Reshaping a nanobody against a helix-turn-helix regulator

We start with a nanobody of 116 residues, modelled with its three binding loops and part of its framework against a helix-turn-helix transcriptional regulator from Actinomycetes. Every structure and every effect on binding here is computed, and none has been measured.

The target, which may be one domain of the full protein: MKWNLRLVAAQRGIWRAIDLHRLLTERGMSVSTGKMSNLWSGTPNSLKLDELDIFCAVLDCRVDELLAPEPVTAARAGDSDAAGPELPRQEQ

The starting nanobody: EVQLVESGGGLVQAGGSLRLFCAASGFTLSGYIMAWLRQAPGKRREWVALIGPDGDALYADSVKDRFTISRDNAKNTVSLQMNSLKPEDTAIYFCARPGIGRRHLWGQGTQVTVSS

Folding the sequences together gives this model.
């Protein structure tokens, strides 16, 4: 199972852990700076389901963008059925 | 008004190299996250690389150590250096400015074809 927090945050315009931490805290997630650093730079051993709800709300994403099954072979990285964001309409 | 325009795509043999360029107009790209995505025939669009305002970068595992994203804020451009190209890198490549919600900005894309 792959944890894609930094990648999904970057895809939503959030580049730094401190910026995501602030947004998560505003939505009611209480995490220490140490836990936030582990979530940002590492792979958590476990996740609470209510925390996943908050991640998805803050990042406007599906859970399968944050947690992807690892392919058995490298070829699946290019063939993933994981939903990426649809091509957004460009406002003019 | 606000646009991203990709260029530099083409046909290249496996093992070869290609450099893509993305020109931003209507806004100054400094301070923004910029990205490259690609869409292979019959597949969903996937994120390839992102570069932050600080110049640091994130890559998809499939292109790590082969592709390099860079930005030139003075020229208002982003580029993607693609080395050791494989047939599975064949796709339309899109430049993007990511954002929360529905305010992503996308280019029209440039075709890259890698022949075996």
């Amino acid at each position: 199972m792959k944890w894609n927090l930094r990648l999904v945050a970057a895809q939503r315009g959030i580049w730094r852990a401190i910026d995501l931490h602030r947004l998560l805290t505003e939505r009611g997630m209480s995490v220490s700076t140490g836990k936030m650093s582990n979530l940002w730079s590492g792979t958590p051993n476990s996740l609470k389901l209510d925390e996943l709800d908050i991640f998805c709300a803050v990042l406007d994403c599906r859970v399968d963008e944050l947690l992807a099954p690892e392919p058995v072979t490298a070829a699946r990285a290019g063939d993933s059925d994981a939903a990426g964001p649809e091509l957004p309409r460009q406002e003019q | 008004e606000v646009q991203l325009v990709e260029s530099g795509g083409g046909l290249v043999q496996a093992g070869g190299s290609l450099r893509l360029f993305c020109a931003a107009s209507g806004f100054t790209l400094s301070g923004y996250i910029m990205a490259w995505l690609r869409q292979a025939p019959g597949k969903r669009r996937e994120w390839v690389a992102l570069i932050g305002p600080d110049g640091d970068a994130l890559y998809a595992d499939s292109v790590k150590d082969r592709f390099t994203i860079s930005r030139d804020n003075a020229k208002n451009t982003v580029s993607l250096q693609m080395n050791s190209l494989k047939p599975e890198d064949t796709a339309i490549y899109f430049c993007a400015r990511p954002g929360i919600g529905r305010r992503h900005l996308w280019g029209q894309g440039t075709q890259v074809t890698v022949s075996s």

The nanobody sits where a target helix, bearing Ala10, Gln11 and Arg12, runs into a loop through Gly13, Ile14 and Trp15. Its Ile33, in CDR1, lies against that turn. In CDR2, Leu50 meets the helix, while Pro53, Asp54 and Leu58 gather around the target's Trp15. From CDR3, Pro98 and Ile100 rest on the target's Gln11 and Arg12, and the residues that follow reach the target's C-terminal stretch.

Our first variant has valine in place of Pro53, and it is predicted to bind worse. The proline ring lies against the target's Trp15, whereas with valine the nanobody cannot be placed reliably. Proline may supply both a surface for the indole and a constraint on the shape of CDR2. The starting sequence remains our working design.

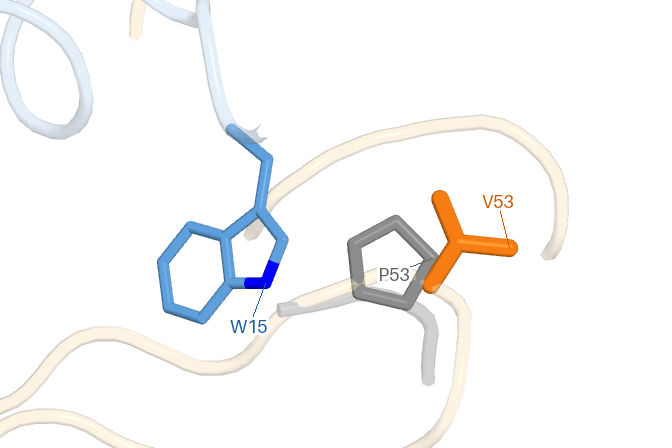
Valine in place of Pro53 beside the target's Trp15, with the old side chain gray, the new one orange and the target blue. In every panel, a dashed line is a polar contact in that particular model; some don't hold up in repeat predictions, and the text doesn't count them.

Now put valine in place of Ile33, and predicted affinity increases. Isoleucine touches the target's Ala10, Gly13, Ile14 and Trp15. Valine, one carbon smaller, keeps only Gly13 and Trp15, and as the pose shifts, the binder's Trp106 leaves the target's Pro88. Lost contacts hardly explain a gain, though a smaller side chain may let the nanobody settle more comfortably against the turn. We keep Val33.

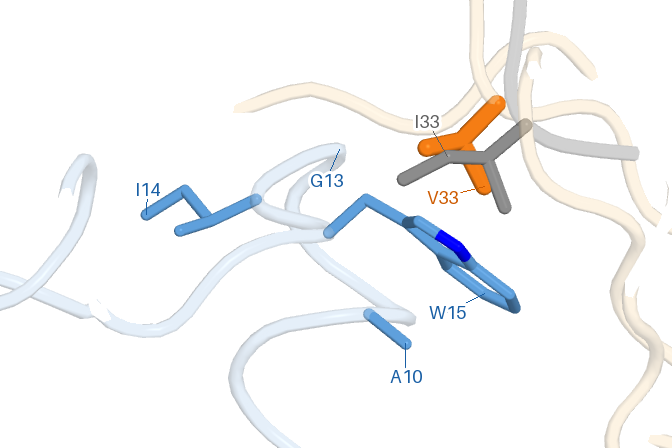
Valine in place of Ile33, with the target's Ala10, Gly13, Ile14 and Trp15.

A variant with isoleucine in place of Val33, alanine in place of Pro98 and arginine in place of Gly99 is predicted to bind far worse. In CDR3, proline's packing against the target's Gln11 and Arg12 gives way to a glancing touch from alanine, and the arginine only grazes the target. The binder's Ile100 also loses Arg12. CDR3 seems to loosen, but the variant undoes the helpful valine too, so we cannot divide the blame.

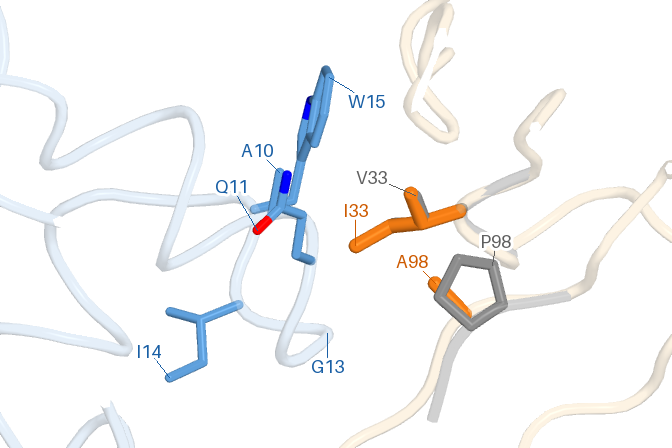
Isoleucine in place of Val33 and alanine in place of Pro98 near target Gln11, Gly13 and Trp15, with the old binder laid onto the new pose.

Next come isoleucine in place of Leu29, isoleucine in place of Leu50 and phenylalanine in place of Leu58, which together are predicted to stabilize the complex. Position 29 has no lasting contact either way, and position 50 stays on the target's Ala10 and Gln11. But where Leu58 reaches only Trp15, the broad phenyl ring also covers Arg6, Leu7 and Ala10 on the target helix. In the shifted pose, the binder's Asp54 packs against Trp15 too. The ring is a plausible source of the gain, although it is not tested alone. All three swaps join the working design.

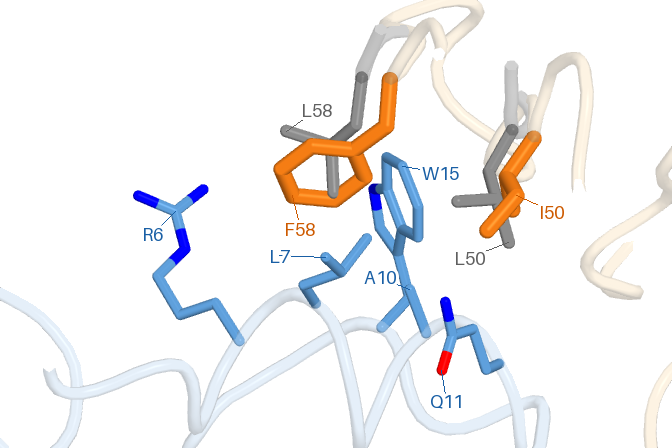
Isoleucine in place of Leu50 and phenylalanine in place of Leu58, with target Arg6, Leu7, Ala10, Gln11 and Trp15.

With tyrosine in place of Asp56, valine in place of Ile100 and threonine in place of Arg102, predicted affinity decreases. Tyrosine leans on the target's Trp15, which aspartate only brushes; valine keeps the target's Arg12 and adds Asp60; position 102 stays free. However, the nanobody moves, and its Phe58 loses Arg6 and Leu7. That loss along the helix may outweigh the new contacts.

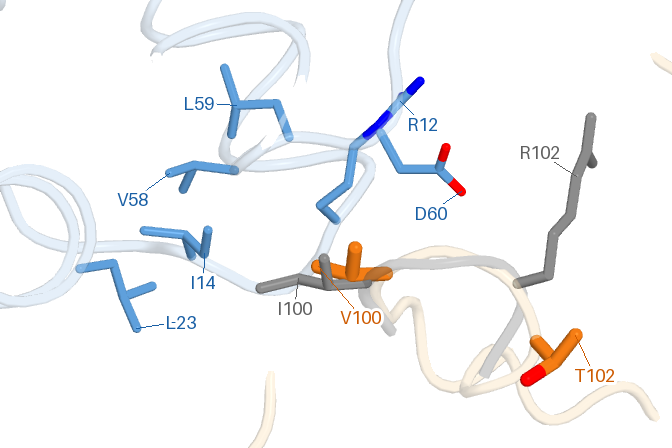
Valine in place of Ile100 and threonine in place of Arg102, with target residues including Arg12 and Asp60.

Leucine in place of Ile100 leaves predicted affinity about the same. Branching farther from the backbone, leucine keeps the target's Arg12 and also reaches its hydrophobic Ile14 and Leu59. The extra reach brings no clear benefit here, so the working design keeps isoleucine.

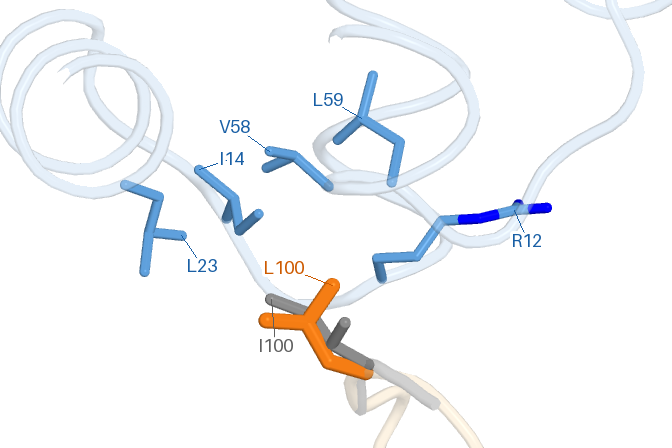
Leucine in place of Ile100, with target Arg12, Ile14, Leu23, Val58 and Leu59.

Combining alanine in place of Pro53, leucine in place of Pro98 and glutamate in place of Gly101 is expected to hurt. Alanine loses the target's Trp15, leucine holds Gln11 but not Arg12, and glutamate finds no steady partner. The binder's Ile100 trades its packing on Arg12 for a backbone hydrogen bond. Its Arg102 bonds to the backbone of the target's Asp60 but also nears the positive Arg12, so repulsion may compound the lost packing.

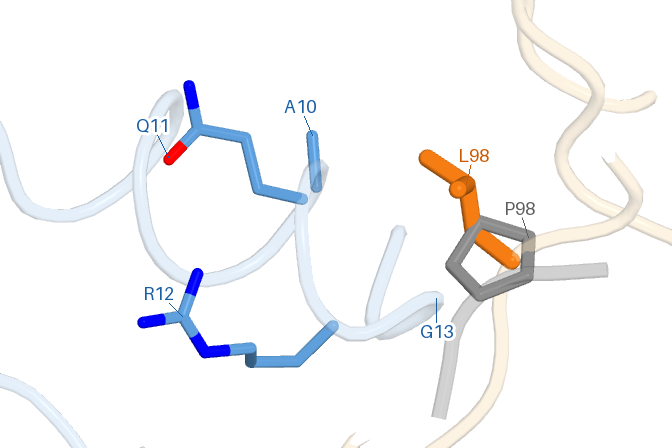
Leucine in place of Pro98, with target Ala10, Gln11, Arg12 and Gly13.

Take phenylalanine in place of Val33, arginine in place of Pro53 and arginine in place of Asp56: predicted affinity decreases sharply. All three original residues lie at or near the target's Trp15, and all three replacements are larger. Crowding is a reasonable guess, but there is no trustworthy pose in which to check it.

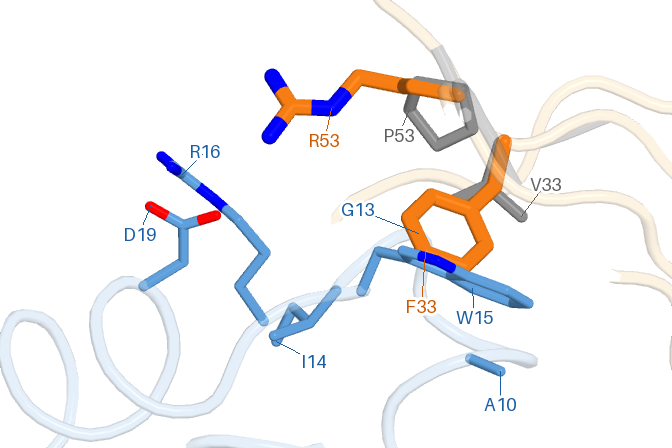
Phenylalanine in place of Val33 and arginine in place of Pro53, laid onto the earlier pose near target Gly13, Trp15 and Arg16.

Tyrosine in place of Val33, on its own, is predicted to bind far worse. Valine fits against the target's Gly13 and Trp15, while the tyrosine variant finds no dependable placement. Since isoleucine also does less well than valine, the space beside this turn probably has little room for bulk.

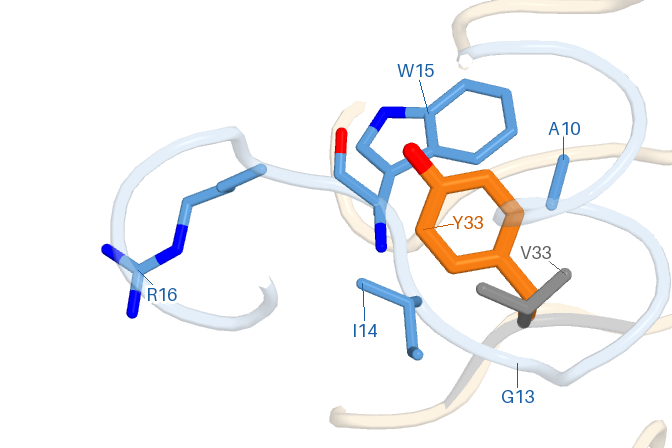
Tyrosine in place of Val33, laid onto the earlier pose near target Gly13, Ile14 and Trp15.

Leucine in place of Ile50, leucine in place of Phe58 and arginine in place of Gly99 are together predicted to destabilize the complex. Position 50 keeps its partners, and position 99 still only skims the target. Leu58 touches the target's Leu7 and Trp15 but gives up Arg6 and Ala10. This fits the idea that the ring's breadth matters, and a new backbone hydrogen bond from the binder's Ile100 to the target's Arg12 does not rescue the variant.

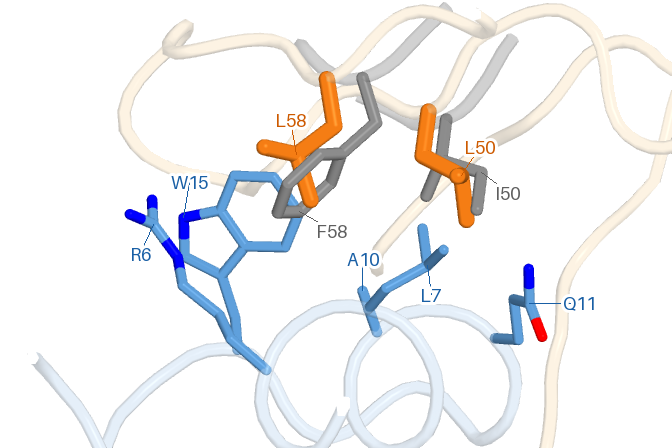
Leucine in place of both Phe58 and Ile50, with target Arg6, Leu7, Ala10, Gln11 and Trp15.

When we have alanine in place of Val33, glutamate in place of Asp54 and asparagine in place of Asp56, the nanobody is predicted to bind far worse. Alanine keeps the target's Trp15 but loses Gly13. Asp54 both packs against Trp15 and hydrogen-bonds to it, and glutamate does neither, suggesting that the same charge on a longer arm is a poor fit. Asparagine gains some packing on Trp15, apparently too little to compensate.

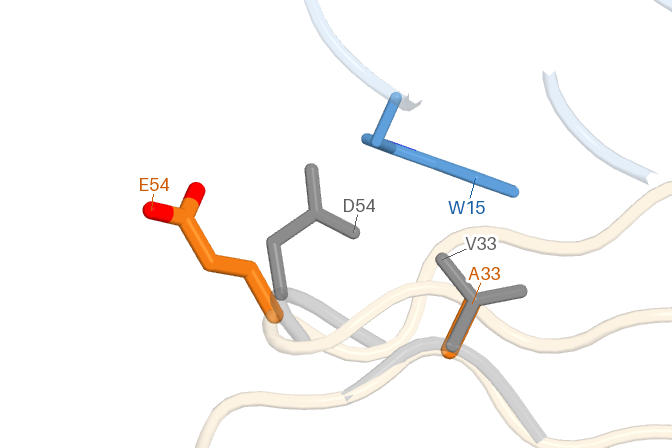
Alanine in place of Val33 and glutamate in place of Asp54 beside target Trp15, with the old binder laid onto the new pose.

Lysine in place of Pro53 is expected to hurt a great deal. The flexible, charged chain makes no lasting contact where the compact ring rests on the target's Trp15. As with valine here, we can infer that proline's shape or rigidity is hard to replace.

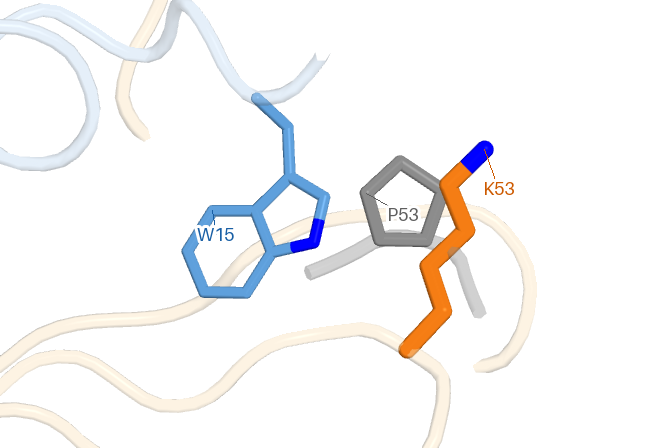
Lysine in place of Pro53, beside the target's Trp15.

With valine in place of Ile50, tryptophan in place of Pro53 and serine in place of Asp56, predicted affinity decreases steeply. The shorter valine keeps the target's Ala10 but loses Gln11. Tryptophan touches the target's Trp15 and adds Arg16, while serine, like aspartate, hardly engages. The cost may lie in thinner packing on the helix, the missing proline, or both.

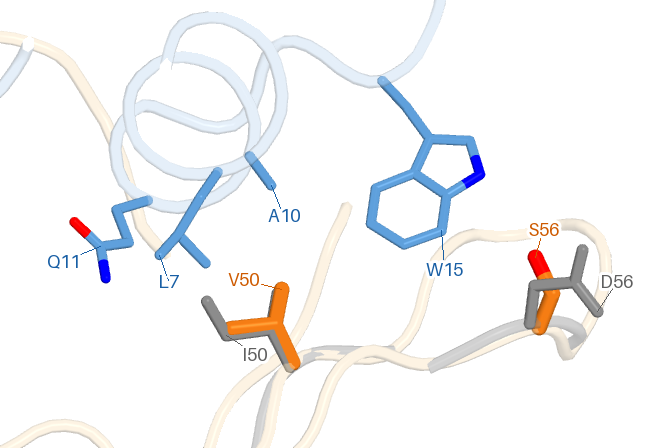
Valine in place of Ile50 and serine in place of Asp56, with target Leu7, Ala10, Gln11 and Trp15.

In CDR3, serine in place of Gly99, leucine in place of Ile100 and threonine in place of His104 give a variant that is predicted to bind better. Serine touches the target as lightly as glycine, and threonine drops histidine's faint contact with Gln11. The pose shifts, and Leu100 packs against the target's Arg12, Ile14 and Leu59, now with a hydrogen bond between its backbone and that of Arg12. Leucine alone makes little difference, so the accompanying swaps may help seat the loop. We carry all three forward.

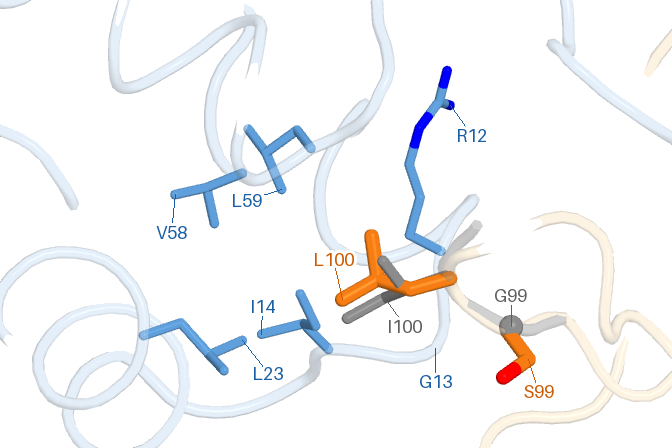
Leucine in place of Ile100 and serine in place of Gly99 near target Arg12, Ile14 and Leu59, with the old binder laid onto the new pose.

Tryptophan in place of Asp54, tyrosine in place of Pro98 and asparagine in place of Leu100 are predicted to destabilize the complex severely. No reliable pose emerges, so we can only reason from the old contacts. The swaps remove a hydrogen-bond partner of the target's Trp15, add bulk beside its Gln11 and Arg12, and offer a polar amide to its Ile14 and Leu59.

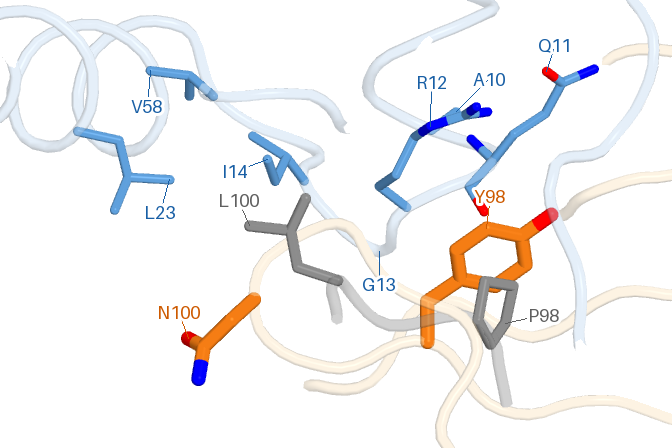
Asparagine in place of Leu100 and tyrosine in place of Pro98, laid onto the earlier pose near target Gln11, Arg12 and Ile14.

Put leucine in place of Ile50, glycine in place of Ser99 and proline in place of Leu100, and the nanobody is predicted to bind worse. Contacts at positions 50 and 99 are unchanged. Proline, though, loses the target's Ile14 and Leu59 and scarcely reaches Arg12. The backbone hydrogen bond goes as well, perhaps because proline has no amide hydrogen to donate.

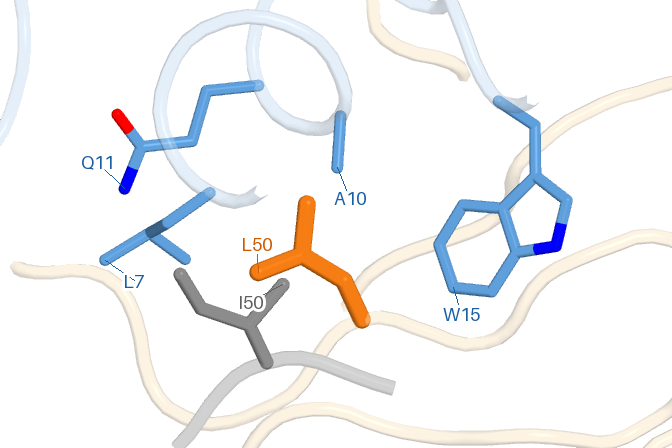
Leucine in place of Ile50, with target Leu7, Ala10, Gln11 and Trp15.

Leucine in place of Phe58, valine in place of Pro98 and phenylalanine in place of Leu100 are expected to hurt badly. Position 58 loses the target's Leu7 and Ala10, and position 98 trades Gln11 for Gly13. Phe100 keeps the backbone bond and Ile14, but packs against Leu23 instead of Arg12 and Leu59. The shifted binder gains salt bridges from Asp56 and Asp61 to the target's Arg6 and Lys2, respectively, which seem unable to repay the disturbed packing.

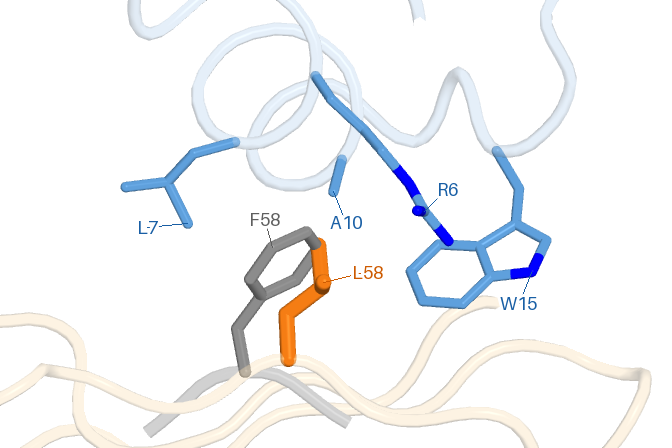
Leucine in place of Phe58, with target Arg6, Leu7, Ala10 and Trp15.

For tyrosine in place of Asp56, leucine in place of Tyr59 and proline in place of Ser99, predicted affinity decreases greatly. The new tyrosine and proline turn light touches into packing on the target's Trp15 and Arg12, while binder position 59 stays out of contact. As the pose moves, the binder's Trp47 and Pro98 lose Gln11, and Ile50 loses Ala10. Trp47 picks up the target's Leu7, and Leu100 gains packing and a backbone bond with Gln11, but this appears to be a poorer way to sit on the helix.

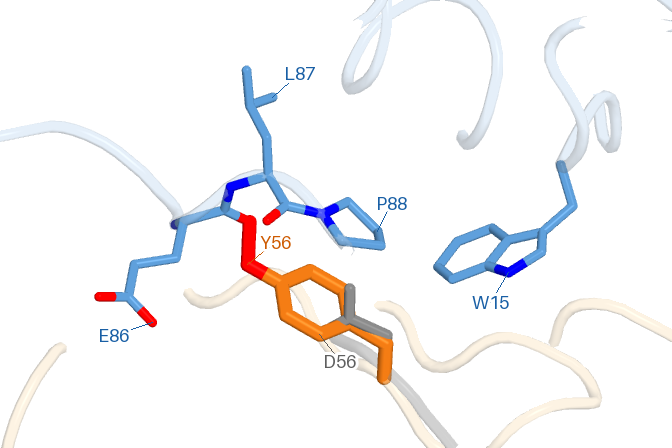
Tyrosine in place of Asp56, with target Trp15, Glu86, Leu87 and Pro88 and the old binder laid onto the new pose.

The best design overall therefore carries Ile29, Val33, Ile50, Phe58, Ser99, Leu100 and Thr104. It is predicted to bind far better than the starting nanobody, and its interface is modelled with confidence.

Its sequence: EVQLVESGGGLVQAGGSLRLFCAASGFTISGYVMAWLRQAPGKRREWVAIIGPDGDAFYADSVKDRFTISRDNAKNTVSLQMNSLKPEDTAIYFCARPSLGRRTLWGQGTQVTVSS

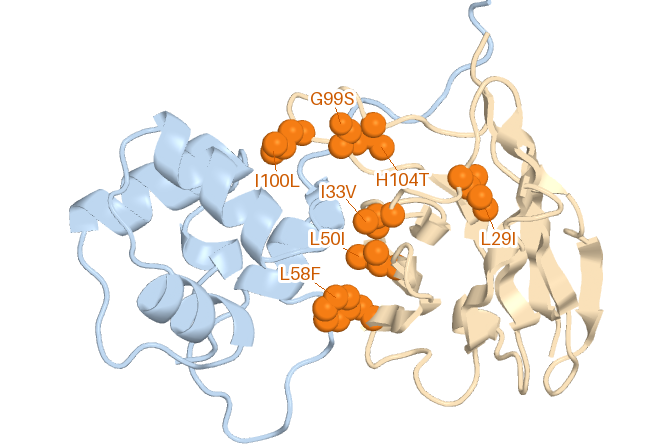
The whole final complex, with the target pale blue, the binder pale orange and the side chains that differ from the start as orange spheres.

So what does this target want? Around its Trp15, the predictions favor compact binder residues: valine at 33, proline at 53 and a hydrogen-bonding aspartate at 54. Along its helix, they favor nonpolar cover from Trp47, Ile50, Pro98 and an aromatic ring at 58. At 100 they favor leucine, accompanied by Ser99 and Thr104, reaching the target's Ile14 and Leu59 while its backbone pairs with Arg12. The preferences at 33 and 53 rest on single swaps; the others come from combinations or from contacts alone and are less certain.

The predictions argue against bulk at 33, against replacing either interface proline, and against proline or a polar side chain at 100. They also discourage adding contacts or salt bridges at the edge of the site when the price is packing on the helix.